# Mutational analysis of a minibinder against a rubrerythrin diiron-binding domain-containing protein

The binder covers a mostly helical surface of its target, a rubrerythrin diiron-binding domain-containing protein from Eubacteriales. Alanine, valine, methionine and leucine side chains form a nonpolar patch there, bordered by polar and charged residues. All structures and outcomes described here are computed by a model, and none is measured.

Target sequence: MGYSIIDIIDKAIGIVIRRKSEYEKIEEEKHDSQAIRVMSAVLVKEADRTIQYYKTLKEEVGSVEFEEIDFIVYDKMSFLIDQFNKKTYEHHINNVKDYLKFSLDLEKDVYSLLVDVQGRFVKNTSDTHTKTYEILSDIIDNKANHISTIEKTLK

Starting binder sequence: MSITSEELKDILKVFISFVSKDVSKKEALQFLAELVAQLSDDEEAKKEVEKMKDKDPEQAAKLLPRYIKKAGFDDSQVELIKEALKELAKLFQ

This is the structural model for those sequences.
Amino acid sequence: MGYSIIDIIDKAIGIVIRRKSEYEKIEEEKHDSQAIRVMSAVLVKEADRTIQYYKTLKEEVGSVEFEEIDFIVYDKMSFLIDQFNKKTYEHHINNVKDYLKFSLDLEKDVYSLLVDVQGRFVKNTSDTHTKTYEILSDIIDNKANHISTIEKTLK
Amino acid sequence: MSITSEELKDILKVFISFVSKDVSKKEALQFLAELVAQLSDDEEAKKEVEKMKDKDPEQAAKLLPRYIKKAGFDDSQVELIKEALKELAKLFQ
Repeated sequence: MGYSIIDIIDKAIGIVIRRKSEYEKIEEEKHDSQAIRVMSAVLVKEADRTIQYYKTLKEEVGSVEFEEIDFIVYDKMSFLIDQFNKKTYEHHINNVKDYLKFSLDLEKDVYSLLVDVQGRFVKNTSDTHTKTYEILSDIIDNKANHISTIEKTLK
Repeated sequence: MSITSEELKDILKVFISFVSKDVSKKEALQFLAELVAQLSDDEEAKKEVEKMKDKDPEQAAKLLPRYIKKAGFDDSQVELIKEALKELAKLFQ
């Protein structure tokens, strides 16, 4: 009937599915590179694990009292995600370092989007004490951890 | 077409960080074995990886170093893969 964080989680899953699709395209384009194929497999596996994690967040939300998001607020959050999904990607990947740099840039863009989405949700301090805010924070923190891992590998 | 030791190190670091956290020991070992097989041009290594999917994880961990040796990796690459196996073993204690 109304909108909730579940609808935003579904949109976030779509972002990860699209990221996975980009890795699969790179794997196909660079079929002759063993290192790029194997890096693609690792990154696809990580994307699949992230999708599963988001599904556990949905189950967590479904086990508690329904928390509706005001339609005007939801529309602003949803608009940001829908606009993000219109981006197209170009890449010049010749080695594992290039691939990790591409993945890092993509993940930083998603991180920035999610922070903006949470910013559209928060209108006052009471909004930071909601299940919606908690779930958005969990998703943002998960992304920050992935970024940190890639940054440490690249240094 | 061979992988460099630096590339292998980066792949293994990302693998340990991303994959091993949320998968079973069996899945992690099978995936590592598959990565090693994909990095080899040896069709016998690929066949042996396929057999590993039905094996007990401890047996798979003992067999993987044999395939590394037969797959033609250099000594530094063998050490990187052995270190990845040790890290996986620690995570599943």

Helix 1 of the 93-residue binder lies along the target from A35 and V96 to E46 and H146, while helix 2 meets target V38, A41, V42 and K45. Each mutant is made from, and compared with, the best design so far.

(1) D10→M, in helix 1, is predicted to boost binding. The aspartate forms a salt bridge with target K97 and touches T153. Methionine gives up the charge pair but touches both residues and also reaches V96 and L100, so the added nonpolar contact probably outweighs the loss. The mutation is carried forward.

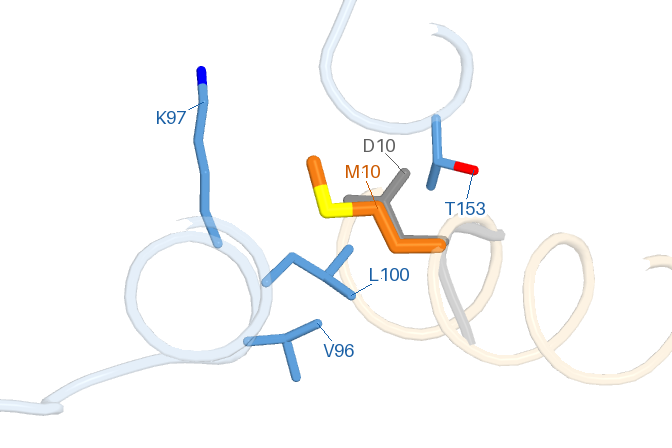
D10→M, with the old side chain in gray, the new one in orange, and target V96, K97, L100 and T153 in blue. Throughout, dashed lines are the polar contacts of just the one model drawn; some don't hold up in repeat predictions, and the text doesn't count them.

(2) I3→V, in the opening loop, with Q38→N, in helix 2, leaves computed binding about the same. Valine rests on target A35 as isoleucine does. The glutamine only grazes target Q34, R37 and V38, whereas asparagine makes a backbone hydrogen bond to Q34, without net benefit. Neither mutation is kept.

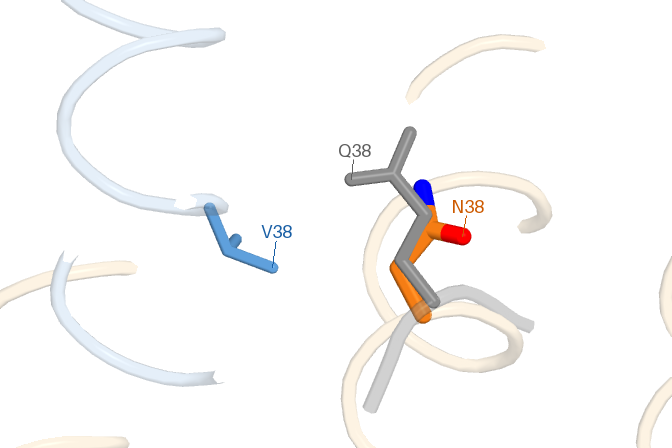
Q38→N beside target V38.

(3) E7→Y, in helix 1, with L39→H, in helix 2, is predicted to destabilize the complex greatly. Tyrosine touches target N95 and V96 but loses glutamate's hydrogen bond to the V96 backbone. Histidine gains a hydrogen bond to target Q34 but lacks leucine's contact with V38. Binder I11 and V14 also lose nonpolar contacts, and either mutation could be responsible.

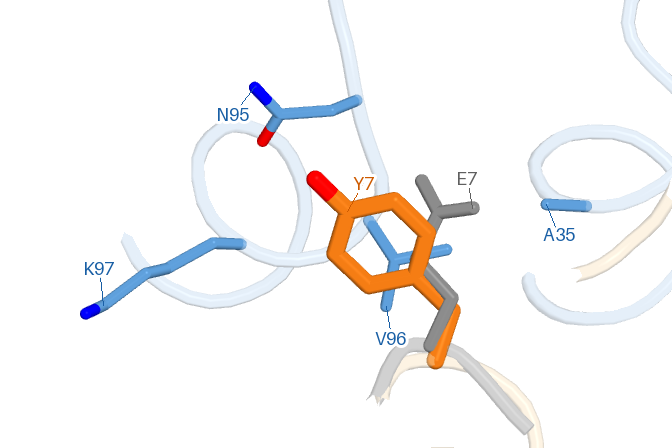
E7→Y with target A35, N95, V96 and K97.

(4) With F15→V and F18→G, both in helix 1, computed binding goes down. Position 15 still touches target V42. Glycine keeps the backbone hydrogen bond to target R49, but has no side chain to cover E46, H146, T149 and I150. That loss, or glycine's low helix propensity, may matter, although the two mutations are not separated.

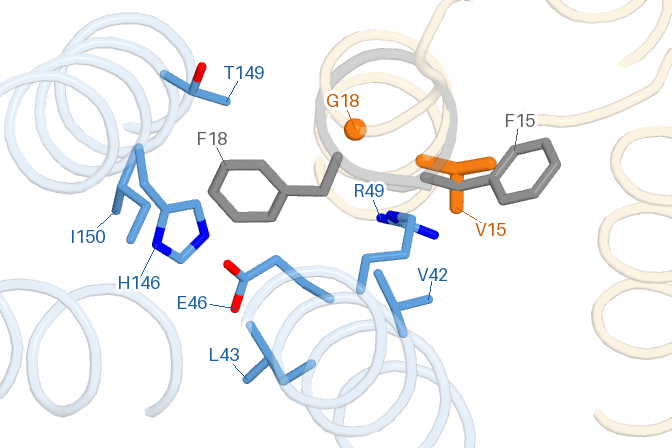
F18→G and F15→V with target V42, E46, R49, H146, T149 and I150.

(5) F31→M, in helix 2, with V78→T, in helix 5, has little effect on predicted binding. Methionine retains the ring's contact with target K45 but not those with A41 and V42, which suggests that they are dispensable. Position 78 has no lasting contact with the target in either form. The pair is not adopted.

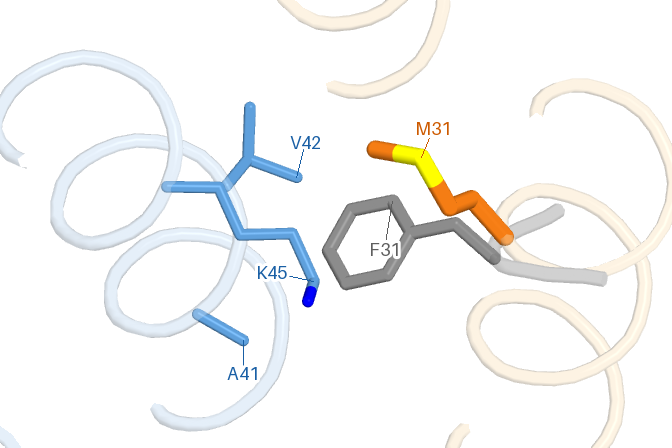
F31→M with target A41, V42 and K45.

(6) F18→L, in helix 1, with L35→I, in helix 2, is predicted to stabilize the complex. L18 still meets target E46, H146 and T149, but loses I150 and the backbone hydrogen bond to R49. I35 preserves the contacts with target V38 and V42, and binder V19 newly reaches E46. The smaller residue at 18 may let the helix settle better, but neither mutation can be credited alone. Both join M10 in the best design so far.

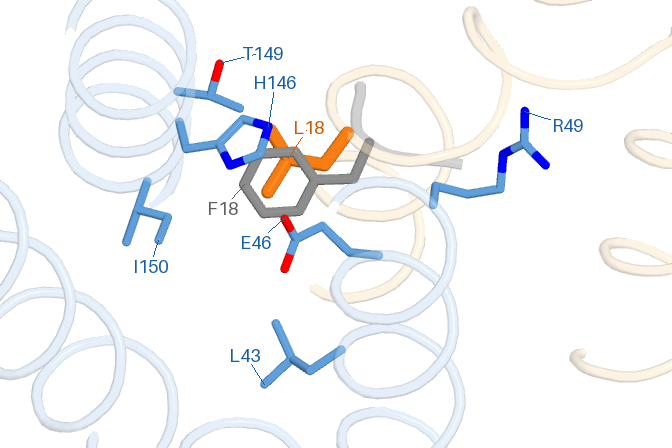
F18→L with target L43, E46, R49, H146, T149 and I150.

(7) F31→Y is expected neither to help nor to hurt. Like methionine, tyrosine touches target K45 and leaves A41 and V42, again suggesting a tolerant site in helix 2. F31 stays.

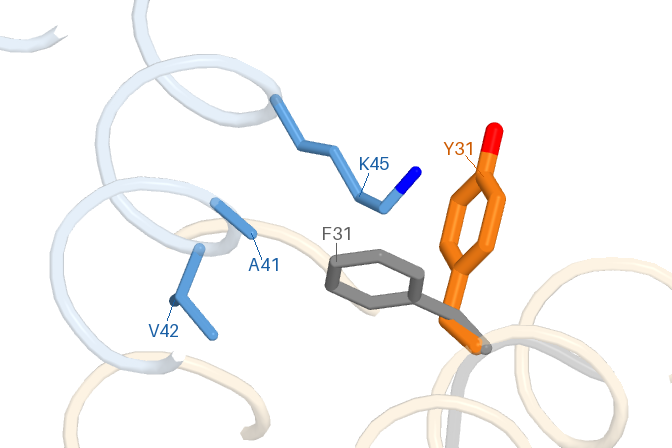
F31→Y beside target A41, V42 and K45.

(8) F15→L with L18→N is predicted to diminish binding. L15 sits more fully against target V42 than F15 now does. Asparagine keeps target E46 and makes a backbone hydrogen bond to R49, but leaves H146 and T149, while binder V19 loses K45 and E46. A short polar side chain may cover this area poorly, though F15→L could also account for the result.

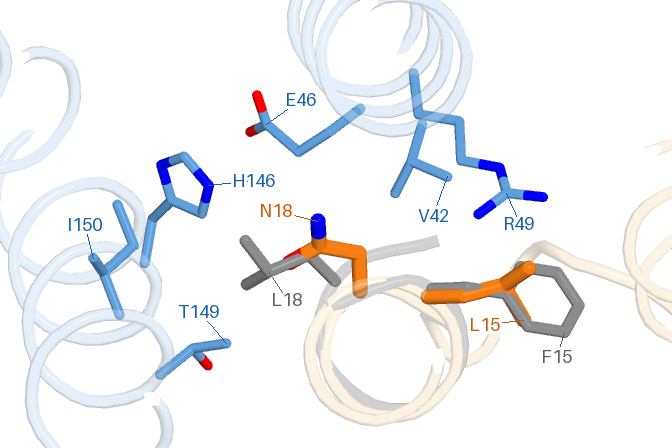
L18→N and F15→L with target V42, E46, R49, H146, T149 and I150.

(9) With I11→F, in helix 1, computed binding goes down sharply. Isoleucine fits among target A35, V38, M39 and V96, whereas phenylalanine touches only V38 and V42. Both are hydrophobic, so the likely cause is a ring too bulky for this recess.

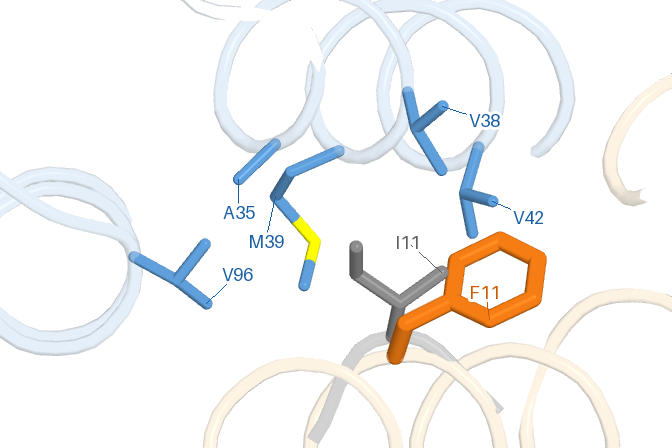
I11→F with target A35, V38, M39, V42 and V96.

(10) V19→P, late in helix 1, is expected to hurt binding. Valine lies against target K45 and E46, but proline holds no stable contact, and neighboring binder L18 loses H146 and T149. Proline lacks the amide hydrogen needed for helical hydrogen bonding and may distort this turn.

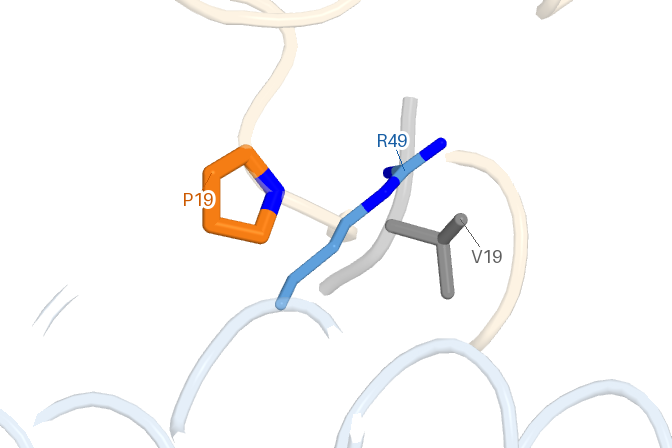
V19→P near target R49, with the old binder laid onto the new pose.

(11) F31→E leaves predicted binding essentially unchanged. Glutamate keeps target K45 and trades A41 and V42 for a salt bridge with R49, while binder E34 pairs with K45. Binder V14, L18 and V19 each lose some contact, which may offset the new charge pairs. The mutation is not kept.

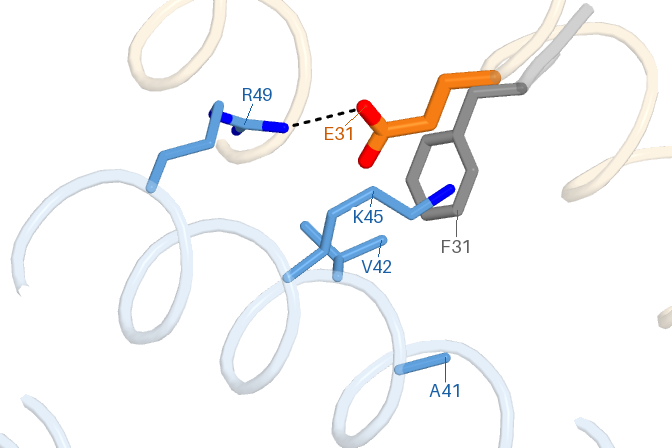
F31→E with target A41, V42, K45 and R49.

(12) I11→V makes no appreciable difference to computed binding. Valine loses target A35 but keeps V38, M39 and V96. A slightly smaller β-branched side chain apparently fills the recess adequately. The best design so far retains I11.

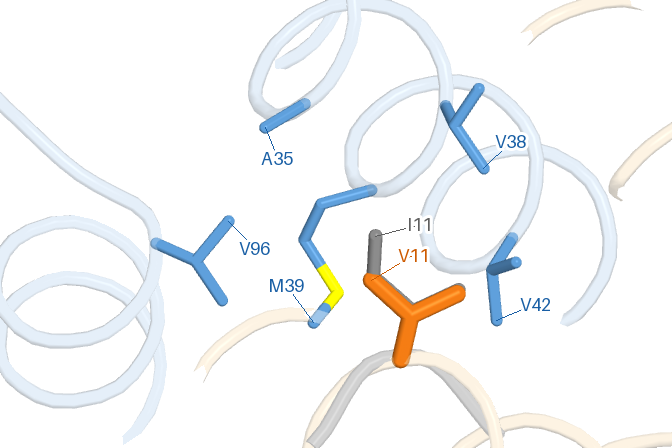
I11→V with target A35, V38, M39, V42 and V96.

(13) Together, I11→T and L18→I are predicted to destabilize the complex. Threonine only brushes the nonpolar recess, and I18 keeps target E46 but exchanges H146 and T149 for V42. Threonine resembles the tolerated valine in shape, so its hydroxyl is a plausible liability, but the shift at 18 may also contribute.

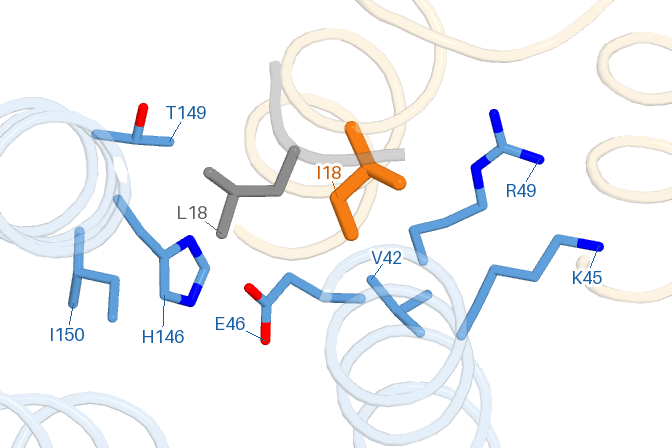
L18→I with target V42, K45, E46, H146 and T149.

(14) I11→F with D22→L, in the loop after helix 1, is predicted to diminish binding greatly. L22 keeps the backbone hydrogen bond to target R49 and now leans against E46 and R49. F11 touches target V38, M39 and V42 but again misses A35 and V96. Because I11→F alone causes a large predicted loss, it probably dominates here.

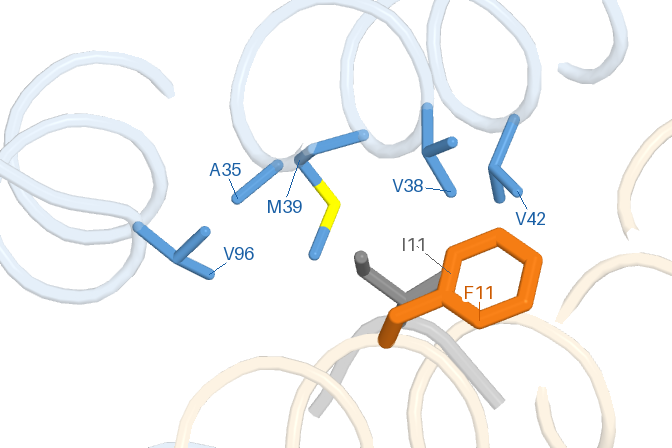
I11→F in the double mutant, with target A35, V38, M39, V42 and V96.

(15) L39→R, at the end of helix 2, is expected to hurt binding severely. Like histidine, arginine hydrogen-bonds to target Q34 and loses V38. Binder V14 also leaves target M39, and binder I35 leaves V42. New contacts near the binder's N-terminus apparently cannot make up for this reduced cover of the nonpolar patch.

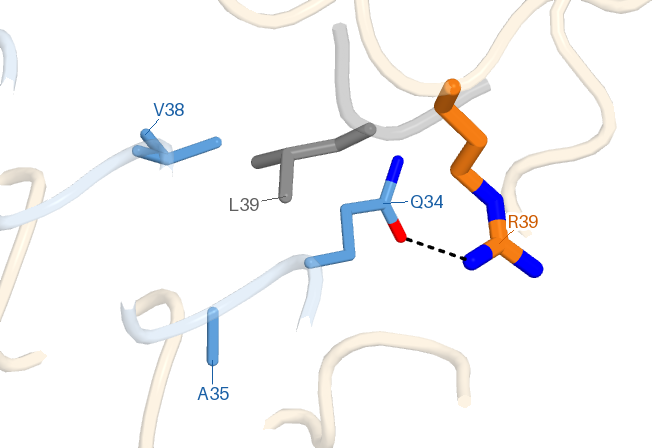
L39→R with target Q34, A35 and V38.

(16) With L39→Q and the nearby loop mutation D41→S, computed binding goes down. Glutamine touches target Q34 but not V38, and serine loses aspartate's marginal contact with Q34. The loss of V38 matches the other polar replacements at 39, although an effect of D41→S cannot be excluded.

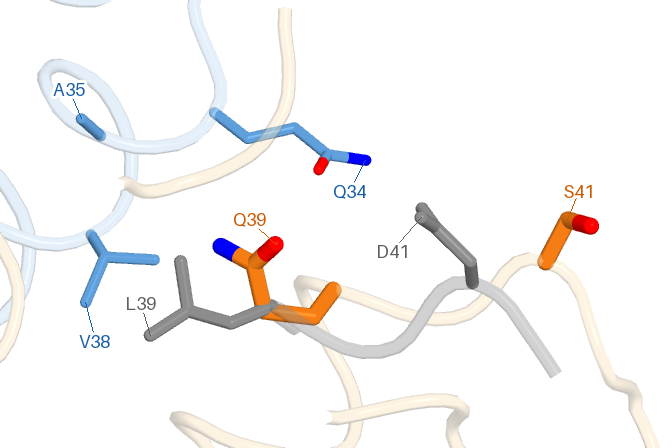
L39→Q and D41→S with target Q34, A35 and V38.

(17) E7→D is predicted to be neutral. Both acidic side chains touch target V96, so this helix 1 position seems to tolerate shortening. E7 is retained.

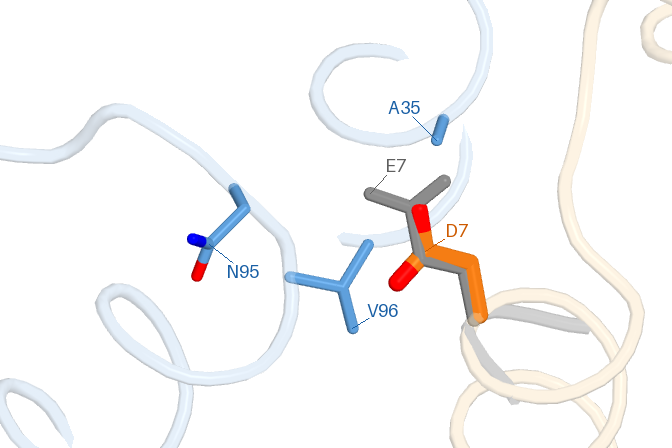
E7→D with target A35, N95 and V96.

(18) F15→L alone is predicted to diminish binding. Both side chains merely graze target V42, so the contacts do not explain the result. The ring may instead support the binder's own fold. The earlier loss with F15→L and L18→N therefore cannot be assigned to asparagine.

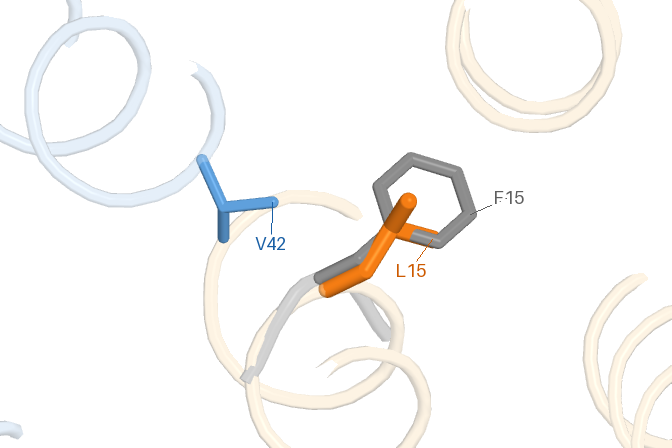
F15→L beside target V42.

The best design overall is mutant 6, which carries D10→M, F18→L and L35→I. Its predicted binding is far better than that of the starting design, and its interface is modelled with confidence.

Final binder sequence: MSITSEELKMILKVFISLVSKDVSKKEALQFLAEIVAQLSDDEEAKKEVEKMKDKDPEQAAKLLPRYIKKAGFDDSQVELIKEALKELAKLFQ

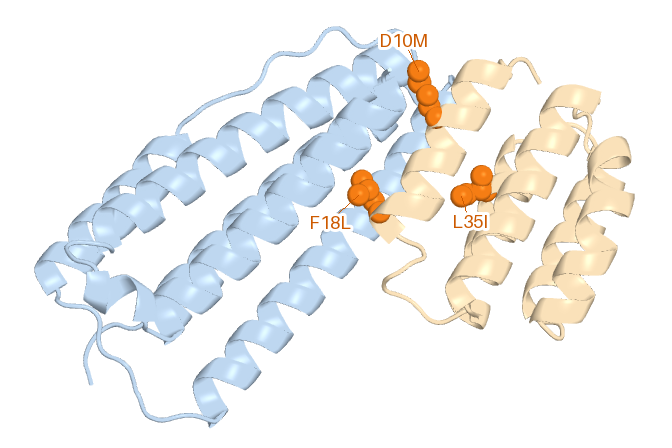
The final complex, with the target in pale blue, the binder in pale orange and the side chains that differ from the start as orange spheres.

Against this target, the predictions favor nonpolar side chains sized to the surface they cover. Binder position 10 does better with methionine reaching target V96 and L100 than with a salt bridge to K97. Position 11 suits isoleucine or valine among target V38, M39 and V96, and position 39 suits leucine against target V38. Leucine at 18, over target E46, H146 and T149, and isoleucine at 35, over V38 and V42, are favored as a pair. Binder F15 and V19 are worth retaining, and V14 lies on the nonpolar patch but is untested. Position 31 accepts varied chemistry. The predictions disfavor a bulky ring at 11, proline at 19, and polar or charged residues at 39, where a hydrogen bond to target Q34 appears a poor exchange for nonpolar contact.